# Mutating a minibinder against a Fimbriiglobus ruber protein

The target is a carboxypeptidase regulatory-like domain-containing protein from Fimbriiglobus ruber.

Target sequence: MIPLLGCFVLFASLSGGCERVNRLKVYPVRGEVTVDGKPAAGARIFFHPEANLADPRALRPIAIVEADGSFRLTTYLANDGAPAGEYVVTVTWPTKAGADEEISGDRLKYAYADAKKSKLRVTVKAGNNDLEPFRLK

Starting binder: SWYRDVLEVLEEAIDWAEERDEHSRRALEEFKRLIEELAGDRDFSEEEKRRILRAMRRHLKRNGFSEVMILNIVSKLQ

Structure prediction before any mutation:
Amino acid sequence: MIPLLGCFVLFASLSGGCERVNRLKVYPVRGEVTVDGKPAAGARIFFHPEANLADPRALRPIAIVEADGSFRLTTYLANDGAPAGEYVVTVTWPTKAGADEEISGDRLKYAYADAKKSKLRVTVKAGNNDLEPFRLK
Amino acid sequence: SWYRDVLEVLEEAIDWAEERDEHSRRALEEFKRLIEELAGDRDFSEEEKRRILRAMRRHLKRNGFSEVMILNIVSKLQ
């Protein structure tokens, strides 16, 4: 049984009820984001599958940049990574970050926010993925 | 419809929570029931969508969801 995929195994249950169809295998992904050489703490990162850029419901691994500028991608479970494949990366860095309030603004002036215009490309491979830092301006 | 997208995203999150902790699962189901009770399958204005997403963020935050998990759920409905 694979408990990391959300299966709950009951002794009396031998059916495939422990398996969650449509979950892709994910691989660890780590990286860093700096803006003008400084950690972009609180920036939001989206990995858009290149095959599905026009699909707003496509599975999109995400991260929030830590205080030291590092991030780890989340797809299904916190920090579980991303499916293997080709991605276009977008980054926004909110100017207003209320806890329960609407998040608004972008300290990067939307320079990295549009997946159709982004030049940031990443390939995720099976295994560990330690990405080159995103050095943004 | 956007209404059905909301329910589908919540169902996916509920499935995730079943193996993690009961509190998170109950919080997600509670919000799903509120949407089912207070809204119908209809067209929502952009302002209405923003209000619902803000309510979702607030509810999840109050129930201990991390910011990355809130973003994971909410961004699918943006």

The structures and binding effects described here, however plausible, were computed rather than measured.

## 1. R58A and K76Y

Binder R58, in helix 3, had no lasting contact with the target, and K76, in helix 4, only grazed target R60. The double mutant was predicted to be beneficial and became the running best.

A58 made no contact either, but the new tyrosine lay against target R57 and R60 and hydrogen-bonded to R60. The pose shifted, bringing binder M69 onto target L77 and N72 to the backbone of target T75, while binder W16 lost its hold. Aromatic rings pair well with arginine, making the tyrosine the likelier contributor, though this design did not isolate it.

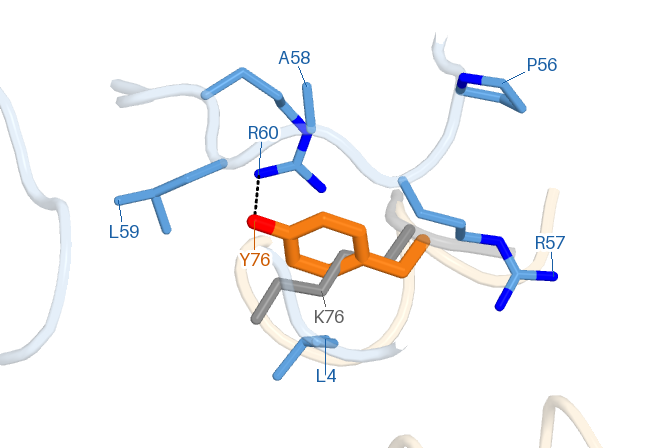
K76Y near target R57 and R60, with the old side chain gray, the new one orange and target residues blue. Only one of the repeated predictions is pictured each time, with dashes for its possible hydrogen bonds; the text counts only contacts that most of the models share.

## 2. V68I

Binder V68, in helix 4, rested on target I62 and T74. Isoleucine seemed inconsequential for predicted binding and was not kept. It also reached target A63 and I64, so this largely hydrophobic patch apparently had room for an extra carbon without rewarding it.

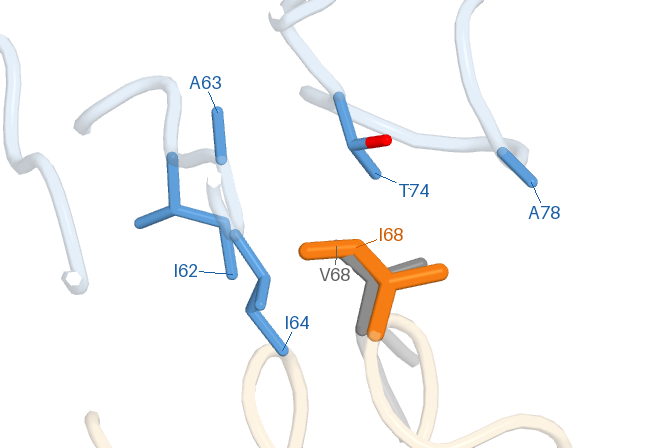
V68I beside target I62, A63, I64 and T74.

## 3. E8K and V68D

Binder E8, in helix 1, brushed target L5, while V68 sat on target I62 and T74. With both mutations in place, the binder was expected to bind far worse, and it could not be placed reliably on the target. Burying aspartate's charge against a greasy patch is a plausible cause, but the lysine's share is unknown.

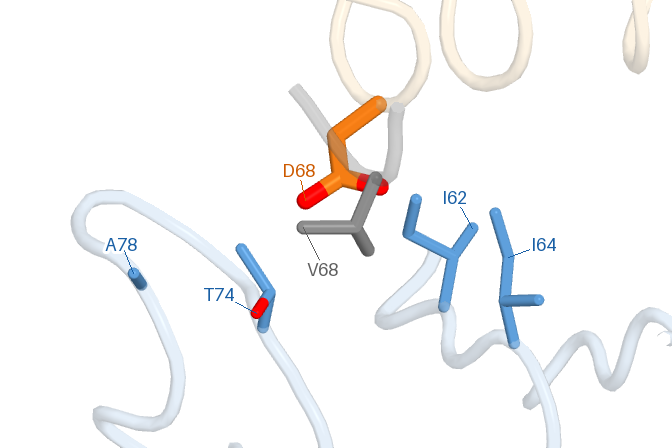
V68D with target I62, I64 and T74.

## 4. E8R and A58R

These mutations replaced binder E8, with its faint touch on target L5, and restored arginine at the contactless position 58. The result was a predicted improvement and the new running best.

In a shifted pose, binder R58 lay against target D100, a suitable partner for a positive side chain. Binder R8 met target R57 despite their like charges, perhaps because arginines can stack. Binder Y76 now hydrogen-bonded to the backbone of target R60. Neither mutation can take the credit alone.

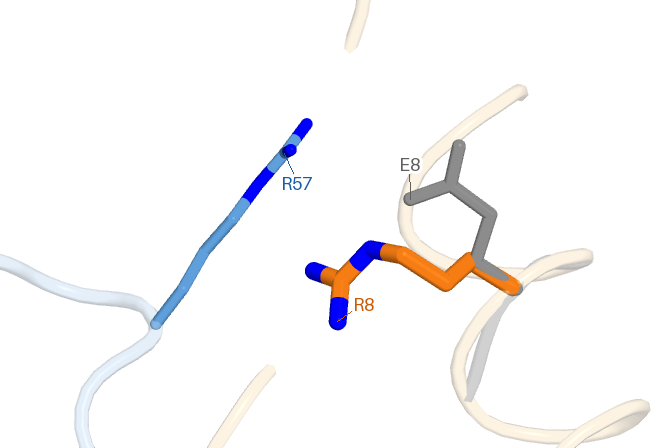
E8R near target R57, with the old binder overlaid on the new pose.

## 5. A17Q

Binder A17, in the loop after helix 1, had no persistent target contact. With glutamine there, the binder was predicted to outbind the running best by a wide margin, and the mutation was carried forward.

The backbone of Q17 hydrogen-bonded to target R20. Binder M69 gained contact with target Y76, and binder N72 bonded to that tyrosine's backbone, while binder W16 and R20 left target L77. Since alanine has the same backbone, glutamine may have worked indirectly by changing how the loop sat.

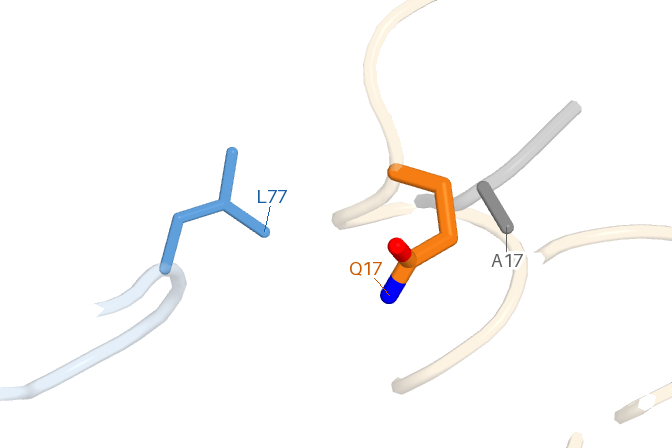
A17Q near target L77.

## 6. E18V and R58Y

Binder E18, in the same loop, skimmed target L77, and R58 leaned on target D100. The variant came out as detrimental in the prediction and was dropped. Neither new residue held a contact, and binder N72 lost its bond to target Y76. Removing a positive charge beside D100 may have hurt, although the loop mutation could also be responsible.

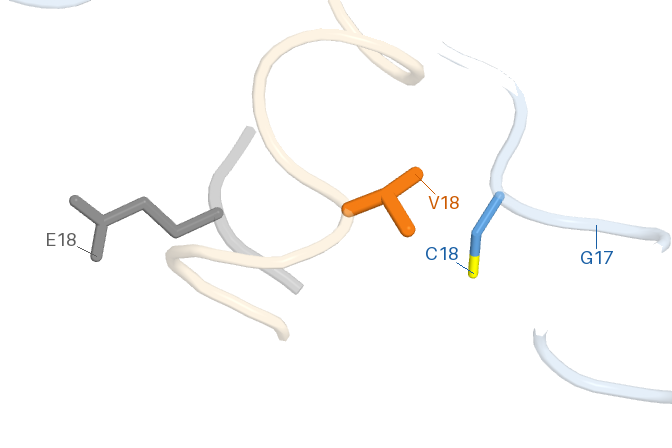
E18V with target G17 and C18, the old binder overlaid on the new pose.

## 7. Y76K

Binder Y76 lay against target R60 and hydrogen-bonded to its backbone. Returning to lysine appeared highly unfavorable to predicted binding.

Lysine found no stable partner, and other contacts went too: binder E67 with target I64, N72 with target Y76, and S75's hydrogen bond to target R60. This single mutation showed how much the model relied on the tyrosine, which probably anchored helix 4 on a loop whose arginines offer lysine little welcome.

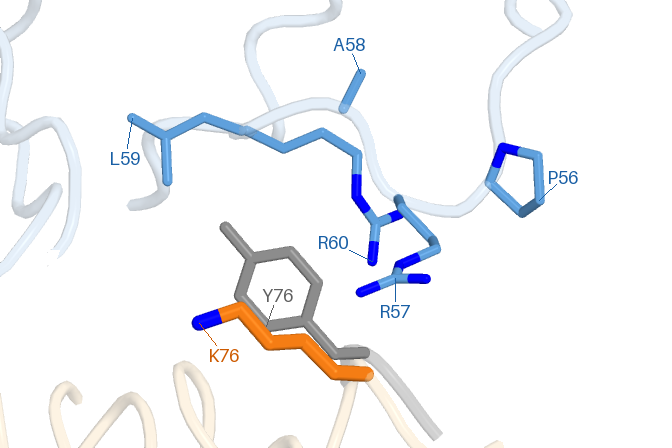
Y76K beside the target loop from P56 to R60.

## 8. R57K and Y76I

Binder R57, in helix 3, contacted target A99 and D100 and hydrogen-bonded to the A99 backbone, while binder Y76 held target R60. With both replaced, the model suggested much weaker binding.

K57 kept the charge but none of the contacts, and I76 only glanced off target P56 and R60. Lysine lacks arginine's broad hydrogen-bonding head, and isoleucine has neither ring nor hydroxyl, so either could have contributed.

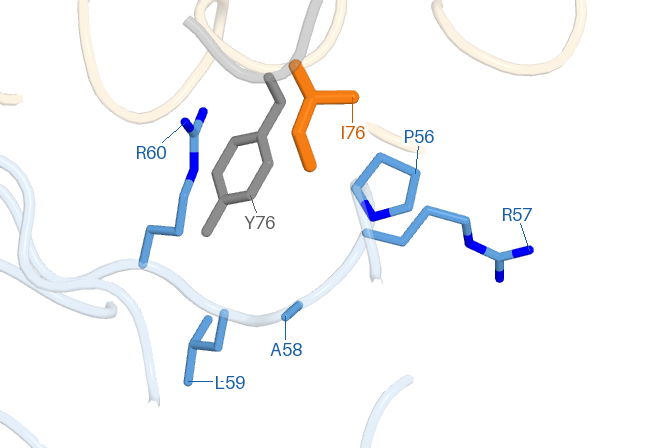
Y76I with target P56, R57, A58, L59 and R60.

## 9. N72L and Y76F

Binder N72, in helix 4, touched target I62 and T74 and hydrogen-bonded to the backbone of target T75 and Y76. One turn along, binder Y76 bonded to target R60. Mutating both gave a steep predicted regression from the running best.

L72 retained only target I62, and F76 made just fleeting contacts around target R60. Each mutation removed a polar group, suggesting that hydrophobic bulk could not stand in for bonds to the target's backbone.

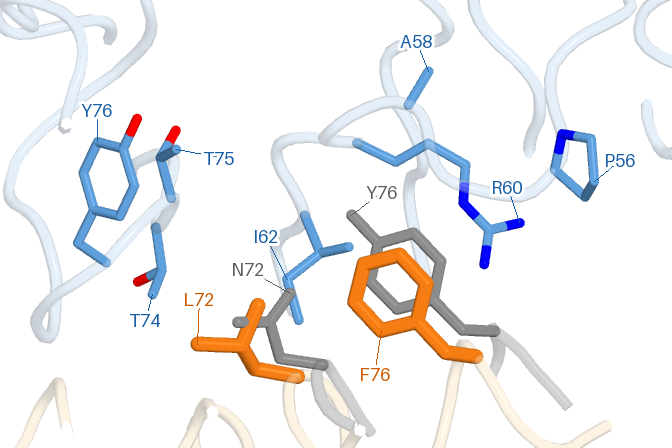
N72L and Y76F with target R60, I62, T74, T75 and Y76.

## 10. V68I and Y76F

By now binder V68 rested on target I64, and binder Y76 still gripped target R60. With these mutations included, the binder was expected to fall far short of the running best.

I68 spread across target I62, A63, I64 and T74, while F76 stayed against target R60 without the hydrogen bond. V68I had been neutral in an earlier background, so the missing tyrosine hydroxyl is the stronger suspect.

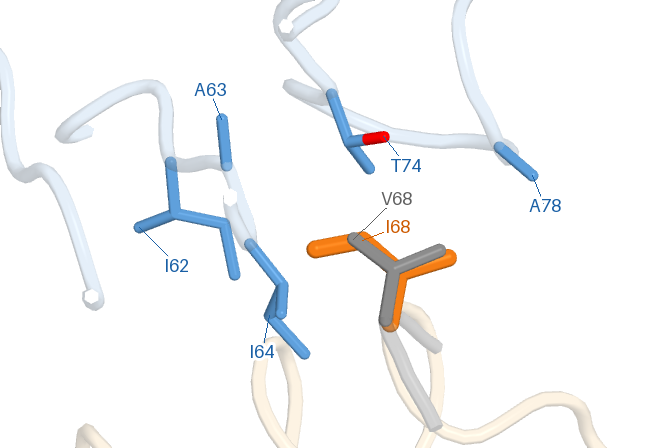
V68I among target I62, A63, I64 and T74.

## 11. D41E and Y76R

Binder D41 sat in a loop with no regular target contact, whereas binder Y76 engaged target R60. The pair was computed to be detrimental. E41 remained unengaged, and R76 bonded to the backbone of target T75 instead of R60. Binder M69 and N72 both lost target Y76, so the new bond apparently did not make up for what was lost.

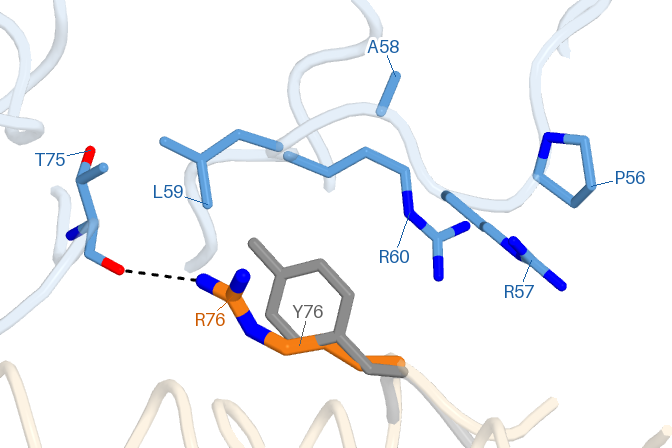
Y76R with target R60 and T75.

## 12. W16T and E19M

Binder W16, at the end of helix 1, leaned on target Y76, and E19, in the following loop, lightly touched target R20. Together the mutations seemed strongly unfavorable to modelled binding.

T16 contacted target R23, Y76 and L77, but M19 found nothing, and binder M69 and N72 again lost target Y76. The large indole may have supported this corner of the interface, though losing a negative charge near target arginines could also have mattered.

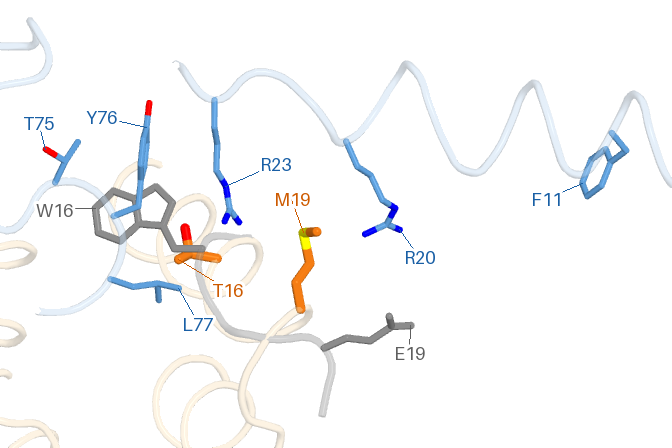
W16T and E19M with target R20, R23, Y76 and L77.

## 13. Y76R

This time binder Y76, the partner of target R60, was changed to arginine on its own. The prediction was for weaker binding. R76 merely brushed target L59, and binder R8, E67 and M69 each lost contact with a partner. The mutation therefore hurt without D41E, probably because a flexible cation could not reproduce tyrosine's fit against R60.

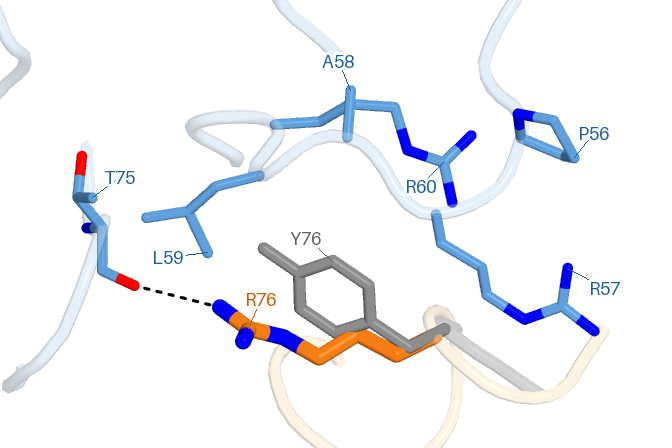
Y76R with target L59, R60 and T75.

## 14. R57Y

Binder R57 lay along target A99 and D100 and bonded to the A99 backbone. Tyrosine there was a large predicted step back from the running best.

The ring touched target G98 and A99, but the hydrogen bond and D100 contact vanished, as did the hold of binder M69 and N72 on target Y76. This acidic target loop seems to suit arginine's combination of reach, charge and hydrogen-bond donors.

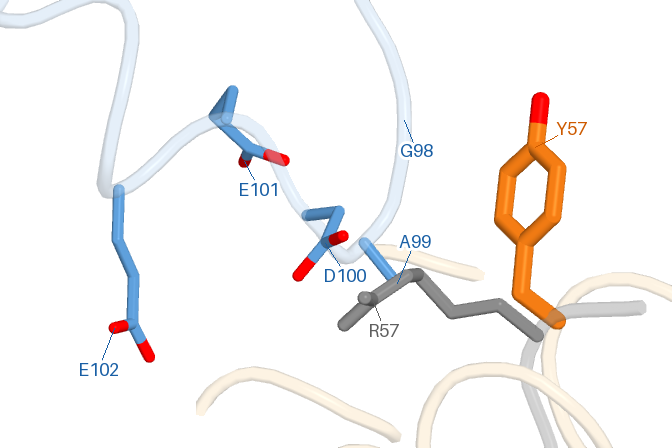
R57Y beside the target loop from G98 to E102.

## 15. S75A

Binder S75, in helix 4, sat against target F46 and hydrogen-bonded to target R60. With alanine in its place, the binder was predicted to underperform the running best. A75 still touched F46 but could bond to R60 only through its own backbone. No other contact changed, which points to the serine hydroxyl as the useful feature.

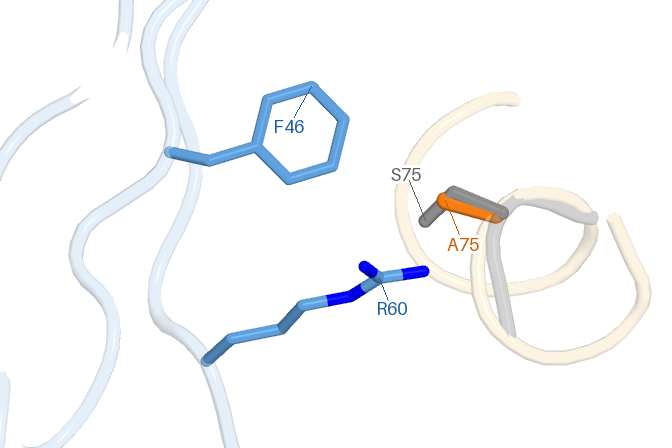
S75A with target F46 and R60.

## 16. W16R

Binder W16 rested against target Y76. Its arginine variant was predicted to be detrimental. R16 kept that contact and added a hydrogen bond to the tyrosine's backbone, yet binder M69 and N72 lost target Y76, and E67 lost target I64. As with threonine, touching the target from position 16 seemed less important than preserving the contacts of helix 4.

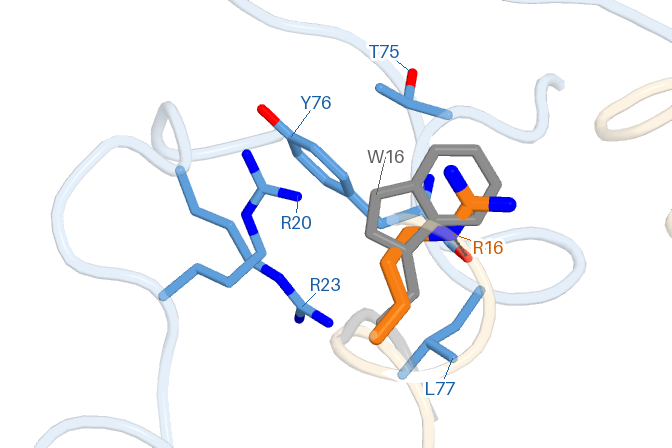
W16R with target R20, R23, Y76 and L77.

## 17. R57Y and V68F

Binder R57 held target A99 and D100, and V68 contacted target I64. The two aromatic replacements looked very unfavorable to predicted binding, and no dependable pose emerged. R57Y had already been costly alone but had still yielded a pose, so phenylalanine may have added a crowding problem at position 68.

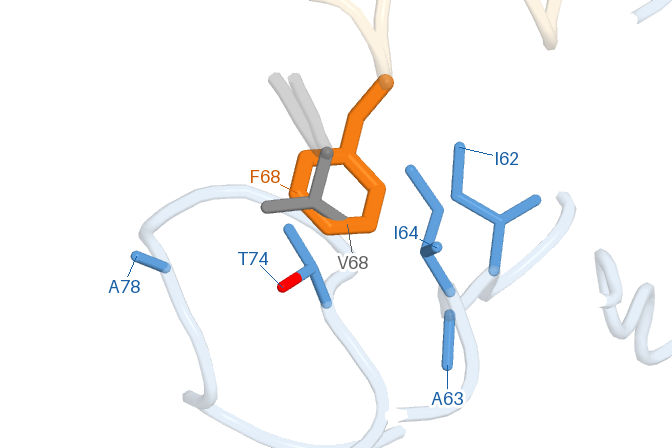
V68F with target I62, A63, I64 and T74.

## 18. N72H

Binder N72 nestled against target I62 and T74 while bonding to the backbone of target T75 and Y76. With histidine, the binder was expected to bind much less well. H72 kept I62 and the bond to T75 but lost T74 and the bond to target Y76. Asparagine's compact amide apparently matched this backbone in a way that neither histidine nor leucine could.

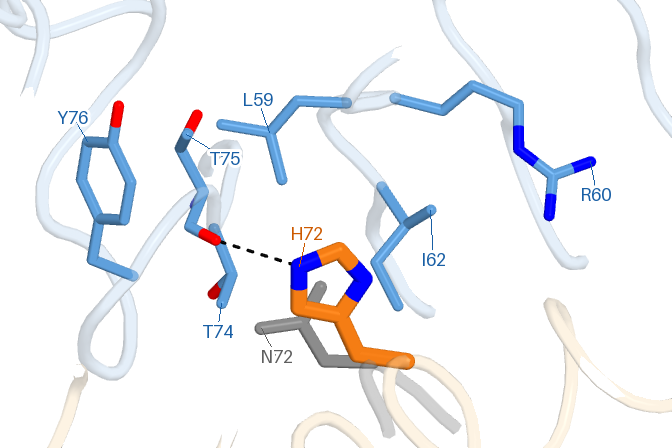
N72H with target I62, T74, T75 and Y76.

## 19. Q17S and R54E

Binder Q17 bonded through its backbone to target R20, and R54, in helix 3, just reached target D100. The double mutant was a major predicted regression from the running best.

Neither replacement held a contact, and binder M69 and N72 lost target Y76, undoing gains that had arrived with Q17. Glutamate may also have been repelled by the acidic target loop, so the blame cannot be divided.

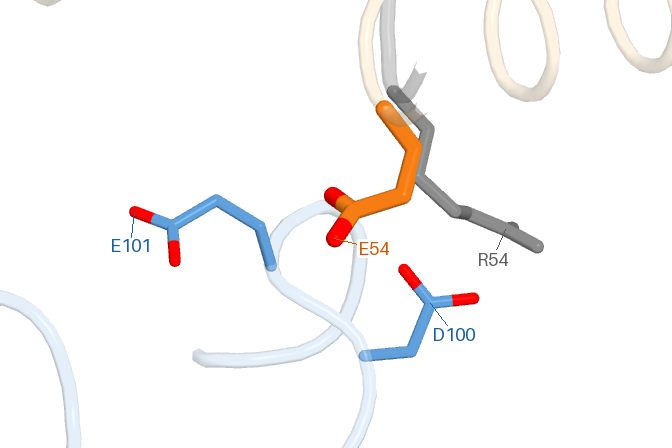
R54E near target D100 and E101.

## The final design

The best design overall was number 5, carrying E8R, A17Q and K76Y, with position 58 back at its original arginine. It was predicted to bind far better than the starting binder, with a confidently modelled interface.

Final binder: SWYRDVLRVLEEAIDWQEERDEHSRRALEEFKRLIEELAGDRDFSEEEKRRILRAMRRHLKRNGFSEVMILNIVSYLQ

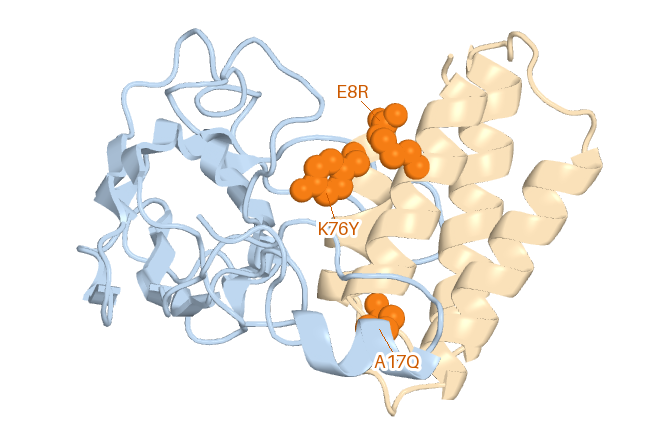
The final complex, with the target pale blue, the binder pale orange and side chains that differ from the start as orange spheres.

## What this target wants

The predictions favor an interface centered on helix 4 with well-placed polar groups: binder Y76 against target R60, S75 beside target F46 and R60, and N72 bonding to the backbone of target T75 and Y76. Around them, valine or isoleucine suited binder position 68. Binder L71 covered target R44, I62 and I64, M69 covered target Y76 to A78, and E67 formed a salt bridge with target R44, though these last positions were never mutated.

On the flanks, the predictions favor binder W16 and Q17 near target Y76 and R20, and arginine at binder position 57 facing target A99 and D100. Support for binder R8 and R58 is weaker, since they were only changed alongside other residues.

The models argue against stripping the hydroxyl from binder positions 75 or 76, placing a positive charge at 76, or swapping out the asparagine at 72. Charged or bulky residues at 68 and an acid at 54 also look risky, although they were only tested in pairs. New contacts at a mutated position were no guarantee of better predicted binding, especially when helix 4 lost its hold on target Y76.